# Nanobody variants against a RelE/StbE family toxin

The surface covered by the binder comprised a strand near the N-terminus, the two helices that follow it and a small part of another strand. It belonged to an addiction module toxin of the RelE/StbE family from Cyanophyceae. All structures and outcomes below were predicted computationally, and none was checked by experiment.

Target sequence: MSYQIEISKSASKQIKKLPVDIQERLESKIQQLALEPRPDGVGKLRNGENRYRIRVGDYRILYHIYDDVLVVTVVRVGHRREVYKDD

Starting nanobody (VHH) sequence: QLQLVESGGGLVQAGGSLRLSCTASGRLGSMGWFRQGPGKEREFVASINWNDGKTYYADSVKGRFTISRDNAKNTLYLQMNSLKSEDTAVYYCAKVLFPFALNYDDLPEDVNVWGKGTRVTVSS

Residues were numbered sequentially along each chain, not by an antibody scheme. All substitutions were in the nanobody, whose binding loops are called CDR1, CDR2 and CDR3. Each mutant was made from the best design so far and compared with it. The starting design could not be placed on the target with confidence.

(1) With Phe98Lys, binding to the target was predicted to be poorer. The substitution replaced an aromatic ring in CDR3 with a flexible, charged chain. Neither design had a reliable pose, so no contact could account for the result.

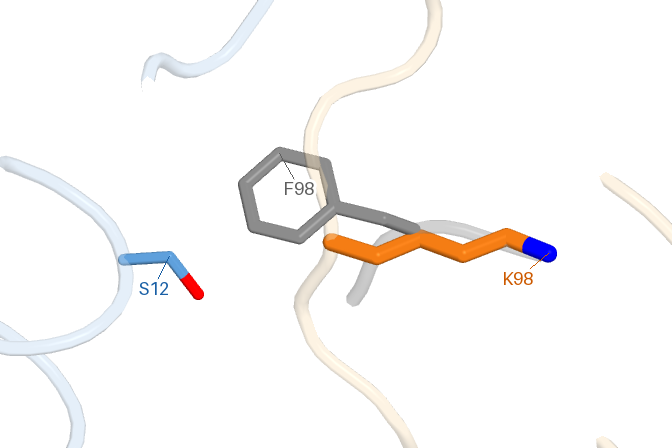
Phe98Lys near target Ser12, with the earlier binder laid onto the new pose, the old side chain in gray, the new one in orange and the target's residues in blue. The close-ups each come from a single predicted structure, whose polar contacts are dashed; the discussion ignores those that don't recur across predictions.

(2) Lys95Ser was evaluated for its effect on binding, and the prediction was unfavorable. It removed a positive charge at the base of CDR3. The binder's placement remained uncertain, leaving the decline unexplained.

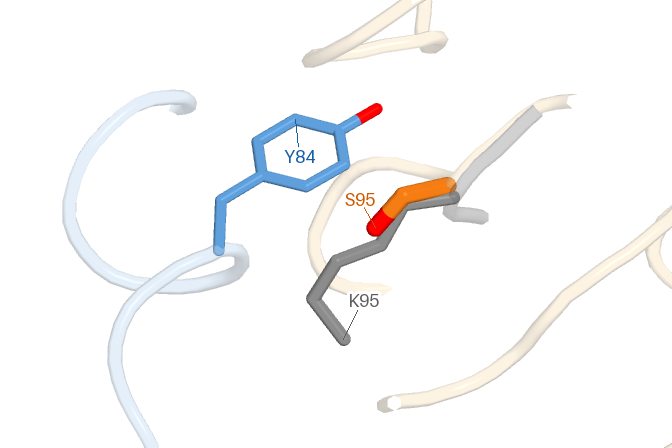
Lys95Ser and target Tyr84, with the earlier binder laid onto the new pose.

(3) In modelled binding, the Phe98Tyr mutant was impaired. Tyrosine kept the ring and added only a hydroxyl group. Phenylalanine thus outranked both more polar replacements, although there was no dependable pose to show why.

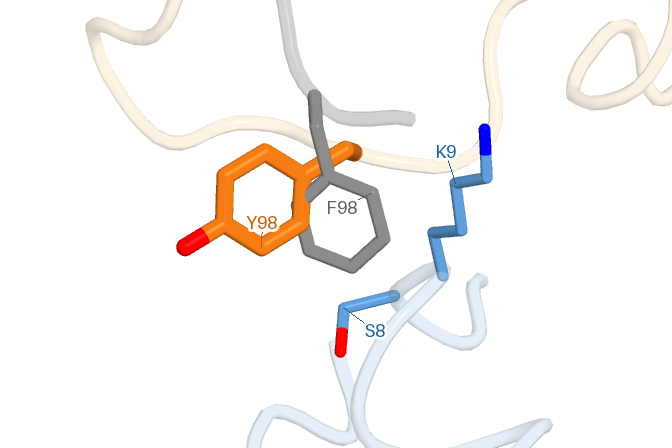
Phe98Tyr near target Ser8 and Lys9, with the earlier binder superposed on the new pose.

(4) The computed effect of Pro99Arg on binding was unfavorable. Proline restricts the backbone, so its removal may have loosened CDR3, but the complex was too uncertain to support a firm explanation.

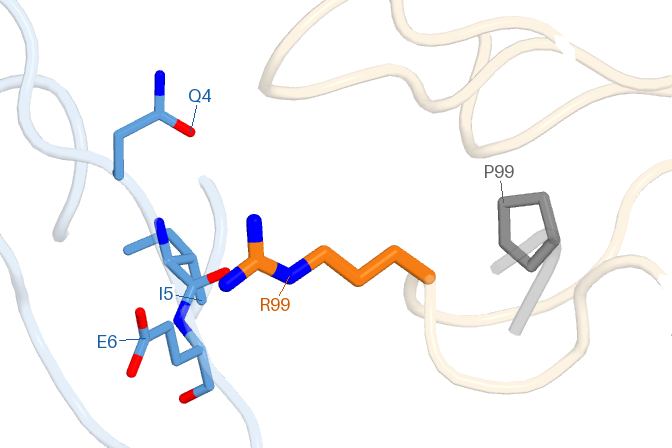
Pro99Arg near target Gln4, Ile5 and Glu6, with the earlier binder laid onto the new pose.

(5) Following Trp50Arg, predicted binding was reduced. A bulky aromatic residue in CDR2 became a positively charged one, again without trustworthy contacts to interpret. The starting design remained the best design so far.

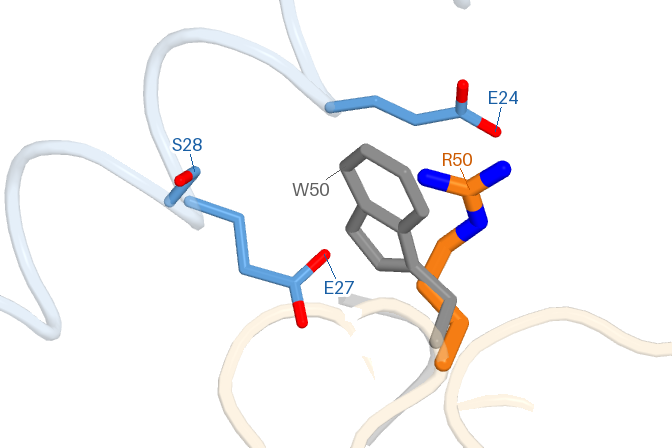
Trp50Arg with target Glu24, Glu27 and Ser28.

(6) With Leu102Arg, binding was expected to be better. The binder now took up a defined position, in which Arg102 of CDR3 lay against target Gln4 and Glu6, formed a salt bridge with that glutamate and made a backbone-to-backbone hydrogen bond with target Ile5. A long, positively charged side chain plausibly suited this strand because it could both pack along it and reach its acidic group. Leu102Arg was carried forward.

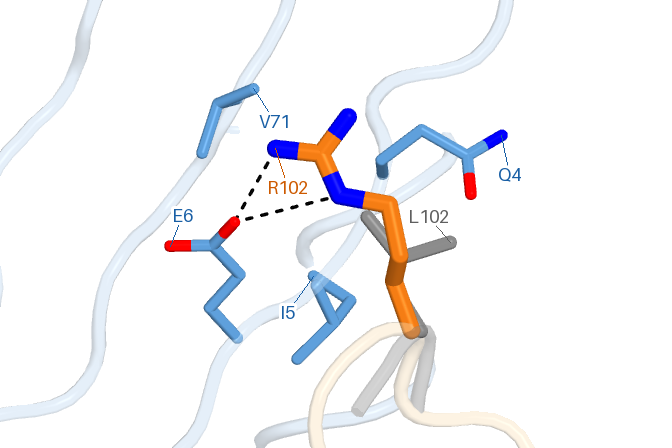
Leu102Arg with target Gln4, Ile5, Glu6 and Val71.

(7) Trp50Gly + Asp106Arg + Val111Asp was evaluated, and the prediction was favorable. Binder Trp50 had only grazed target Glu24, as Val111 had target Lys16, and neither replacement made a lasting contact. Binder Arg106 came just within reach of target Glu6, where a positive charge may have been more suitable than aspartate. Elsewhere, the backbone of binder Pro108 gained a hydrogen bond to target Lys16, while binder Asn51 lost one to target Gln31. All three substitutions were kept, and none could be credited alone.

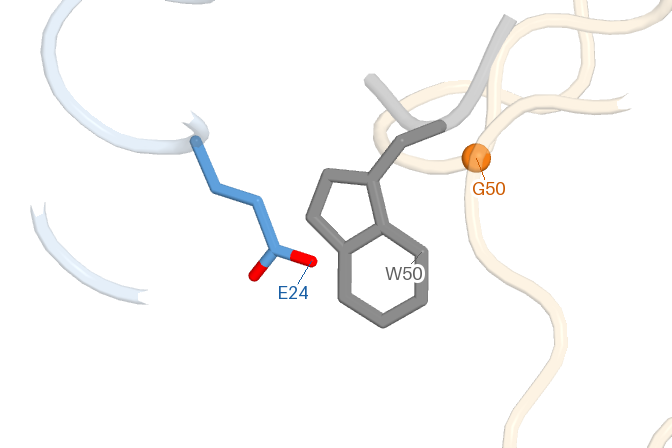
Trp50Gly with target Glu24.

(8) In modelled binding, the Leu107Val mutant was impaired. The CDR3 leucine had rested against target Ile7, whereas the shorter valine made no stable contact. Binder Phe98 and Pro108 also lost backbone hydrogen bonds to target Glu27 and Lys16, respectively. New hydrogen bonds elsewhere apparently did not compensate.

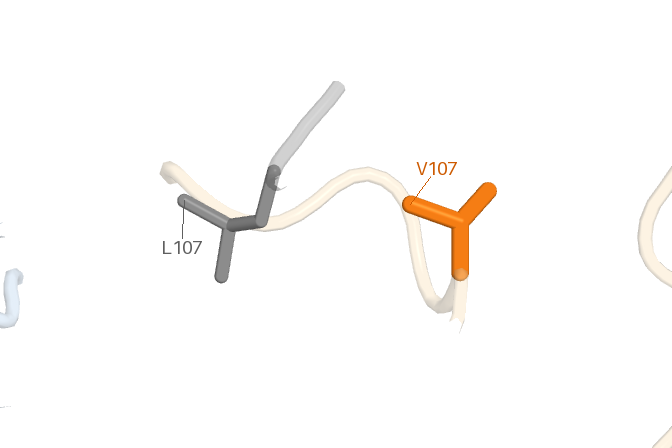
Leu107Val, with the earlier binder laid onto the new pose and no target residue close enough to draw.

(9) The computed effect of Ser30Ile on binding was strongly unfavorable. The CDR1 serine had lightly touched target Glu27, and with isoleucine the binder could no longer be placed reliably. A branched, nonpolar side chain may have fitted poorly so near an acidic group.

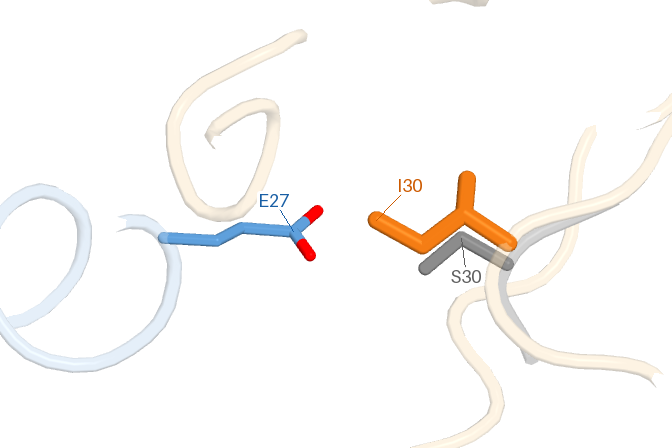
Ser30Ile and target Glu27, with the mutant laid onto the earlier design's pose.

(10) Following Asn49Ala + Pro108Glu, predicted binding was reduced. Alanine removed the hydrogen bond from binder Asn49, in CDR2, to target Gln31. Binder Pro108 had packed against target Lys9 and Lys13 and bonded through its backbone to target Lys16, and glutamate exchanged these contacts for a salt bridge with that same Lys16. The new charge pair seemed insufficient to offset the losses, but the two substitutions were not tested separately.

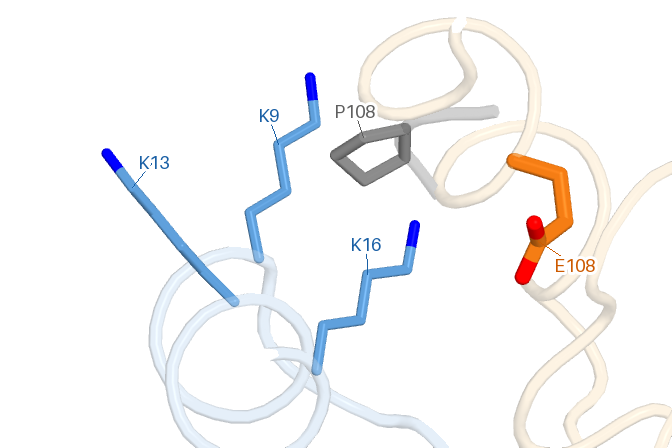
Pro108Glu with target Lys9, Lys13 and Lys16.

(11) With the reversion Arg102Leu, binding was expected to be poorer. Leucine kept the backbone hydrogen bond with target Ile5 and still touched target Glu6, but lost the salt bridge and the packing against target Gln4. Binder Asn49 and Asp52 also lost their hydrogen bonds to target Gln31. Together with mutant 6, this suggested that the charge and reach of arginine added to what the backbone provided.

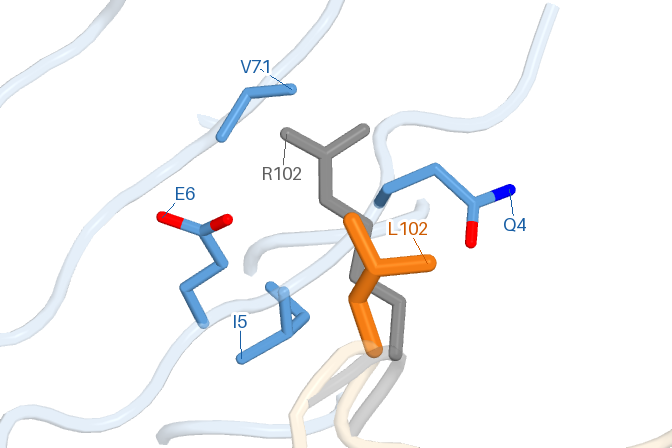
Arg102Leu with target Gln4, Ile5, Glu6 and Val71.

(12) Arg102Leu + Leu107Pro + Pro108Arg was evaluated, and the prediction was strongly unfavorable. Binder Leu102 preserved the strand contacts apart from the salt bridge, and Pro107 gave up the contact with target Ile7. Binder Arg108 still met target Lys9 but no longer engaged target Lys13 or Lys16. Repulsion between arginine and these lysines may have contributed, although the individual effects could not be separated.

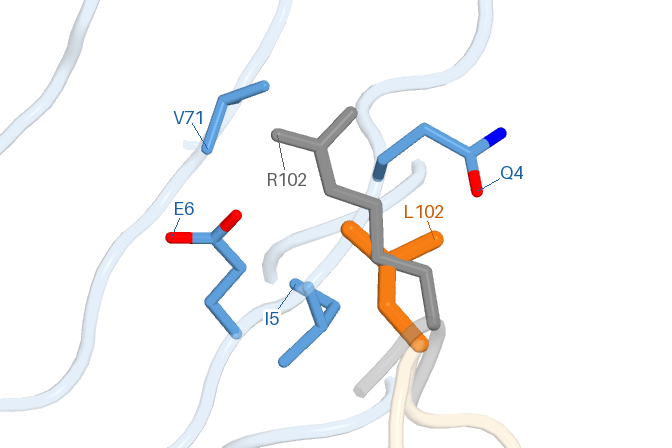
Arg102Leu in this mutant, beside target Gln4, Ile5, Glu6 and Val71.

(13) In modelled binding, the Leu97Ile mutant was severely impaired. The CDR3 leucine had packed against target Glu27, whereas isoleucine lay against target Ser12 and Lys16 on the other helix. Because the two residues are isomers of similar hydrophobicity, the likely cause was shape, with branching next to the backbone redirecting the side chain.

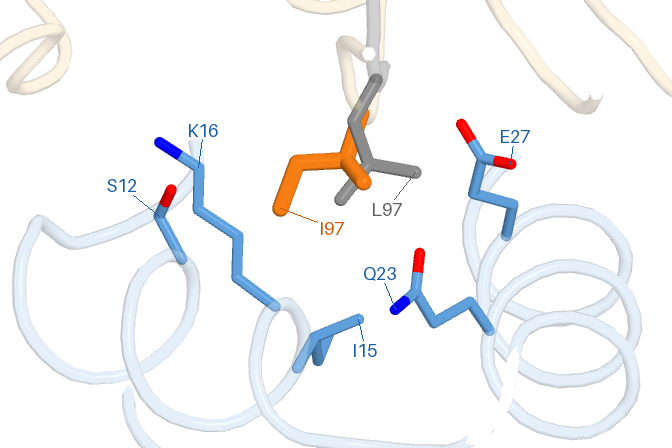
Leu97Ile with target Ser12, Ile15, Lys16, Gln23 and Glu27.

(14) The computed effect of Lys54Ser + Leu107Pro on binding was favorable. In CDR2, Lys54 had made no persistent contact, while serine brushed target Ser28 and Gln31. Binder position 107 moved from target Ile7 to target Lys16, and the pose shifted. Binder Ser30 and Asn49 gained hydrogen bonds to target Glu24, and Asn49 another to target Glu27. The salt bridge from binder Arg27 to target Glu24 was lost, as were the bonds from binder Asn49 and Asp52 to target Gln31. The gain may have come from this overall reseating, and it could not be assigned to either substitution. Both were carried forward.

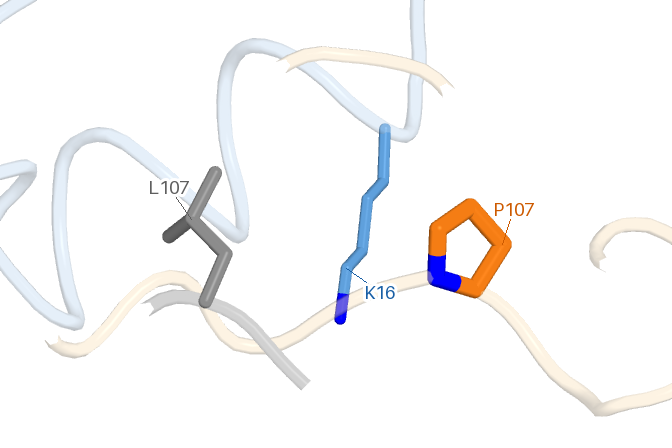
Leu107Pro and target Lys16, with the earlier binder superposed on the new pose.

(15) Following Asp52Leu, predicted binding was greatly reduced. The CDR2 aspartate had formed a hydrogen bond with target Ser28, which a leucine side chain cannot do, and the leucine only skimmed target Gln31. The pose moved, and binder Ser30 and Asn49 lost their bonds to target Glu24. The aspartate therefore appeared to help hold the loops against this helix.

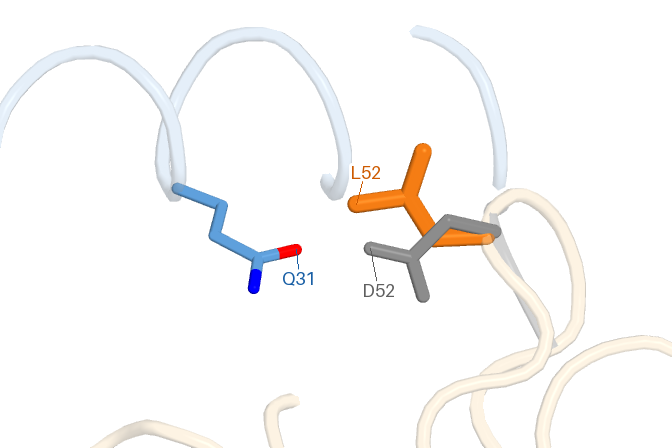
Asp52Leu and target Gln31, with the earlier binder laid onto the new pose.

(16) With Ser54Leu, binding was expected to be better. Where serine had scarcely reached the helix, leucine packed against target Gln31, probably because its larger nonpolar surface could cover the glutamine's methylene groups. The backbone of binder Thr55 gained a hydrogen bond to the same residue, and binder Ser30 settled against target Glu24. Some packing was lost, including that of binder Pro107 against target Lys16. Ser54Leu was carried forward.

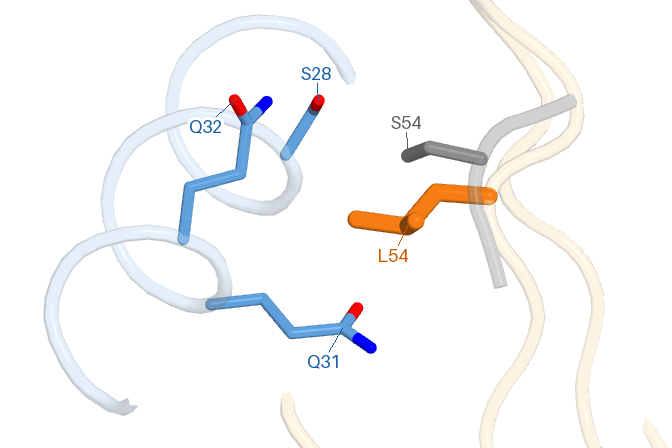
Ser54Leu with target Ser28, Gln31 and Gln32.

(17) Phe100Leu was evaluated, and the prediction was strongly unfavorable. This CDR3 ring had bridged strand and helix, contacting target Ile5, Glu27, Ile30 and Gln31. Leucine retained only the backbone hydrogen bond to target Gln4, and binder Leu54 and Thr55 lost their hold on target Gln31. Hydrophobicity alone seemed inadequate at a site that accommodated a large, flat ring.

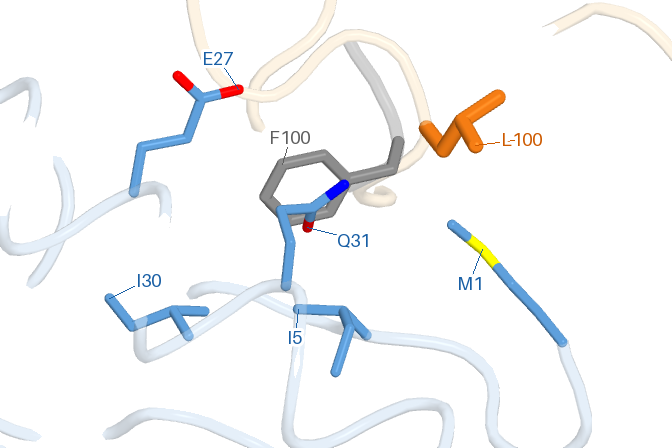
Phe100Leu with target Met1, Ile5, Glu27, Ile30 and Gln31.

(18) In modelled binding, the Ser30Asn mutant was severely impaired. Serine had packed against target Glu24, bonded to it through the backbone and made a hydrogen bond to target Glu27. Asparagine kept none of these contacts, the pose shifted, and binder Asn51 came away from target Glu24 and Arg25. Since both a polar and a nonpolar larger residue fared much worse, small size probably mattered here, perhaps along with the hydroxyl group.

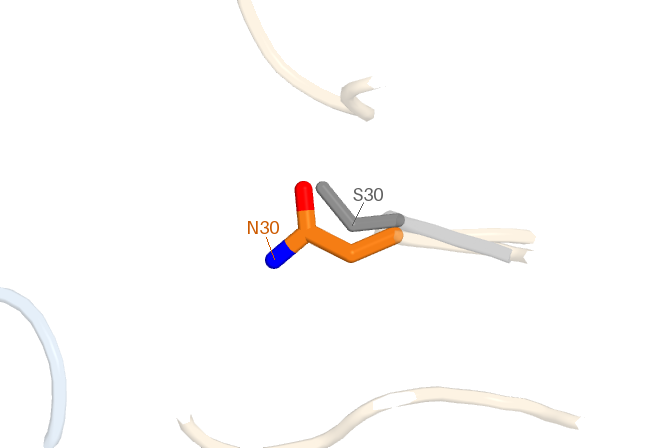
Ser30Asn, with the earlier binder laid onto the new pose and no target residue near enough to show.

The best design overall was mutant 16, which ranked far above the start and had a confidently predicted interface. It carried Trp50Gly + Lys54Leu + Leu102Arg + Asp106Arg + Leu107Pro + Val111Asp.

Final sequence: QLQLVESGGGLVQAGGSLRLSCTASGRLGSMGWFRQGPGKEREFVASINGNDGLTYYADSVKGRFTISRDNAKNTLYLQMNSLKSEDTAVYYCAKVLFPFARNYDRPPEDDNVWGKGTRVTVSS

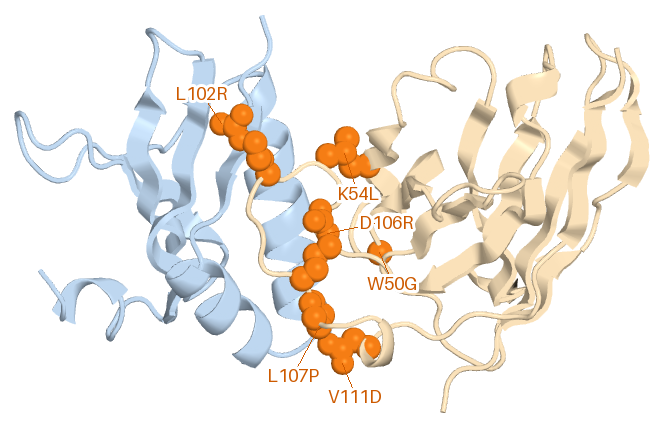
The whole final complex, with the target in pale blue, the binder in pale orange and the side chains that differ from the start as orange spheres.

The predictions favored a binder whose CDR3 spanned the target's strand and helices. Phenylalanine was preferred at binder positions 98 and 100, the former covering target Ile7, Ile15, Leu26 and Glu27 and the latter reaching from target Ile5 to Ile30. Leucine at binder position 97 lay along target Gln23, Glu24 and Glu27. Arginine at 102 paired its backbone with target Ile5 and Ile7 and its charge with target Glu6. Binder Tyr104 added packing, and binder Arg27 and Asp105 formed salt bridges with target Glu24 and Lys16, respectively, although these three positions were not varied.

Along the target helix from Glu24 to Gln31, the predictions favored a binder with a small serine at 30, a hydrogen-bonding aspartate at 52 and a leucine at 54, supported by hydrogen bonds from its Asn49. The changes they most strongly disfavored in isolation were a larger side chain at binder position 30, a nonpolar one at 52, branching next to the backbone at 97 and loss of the aromatic ring at 100.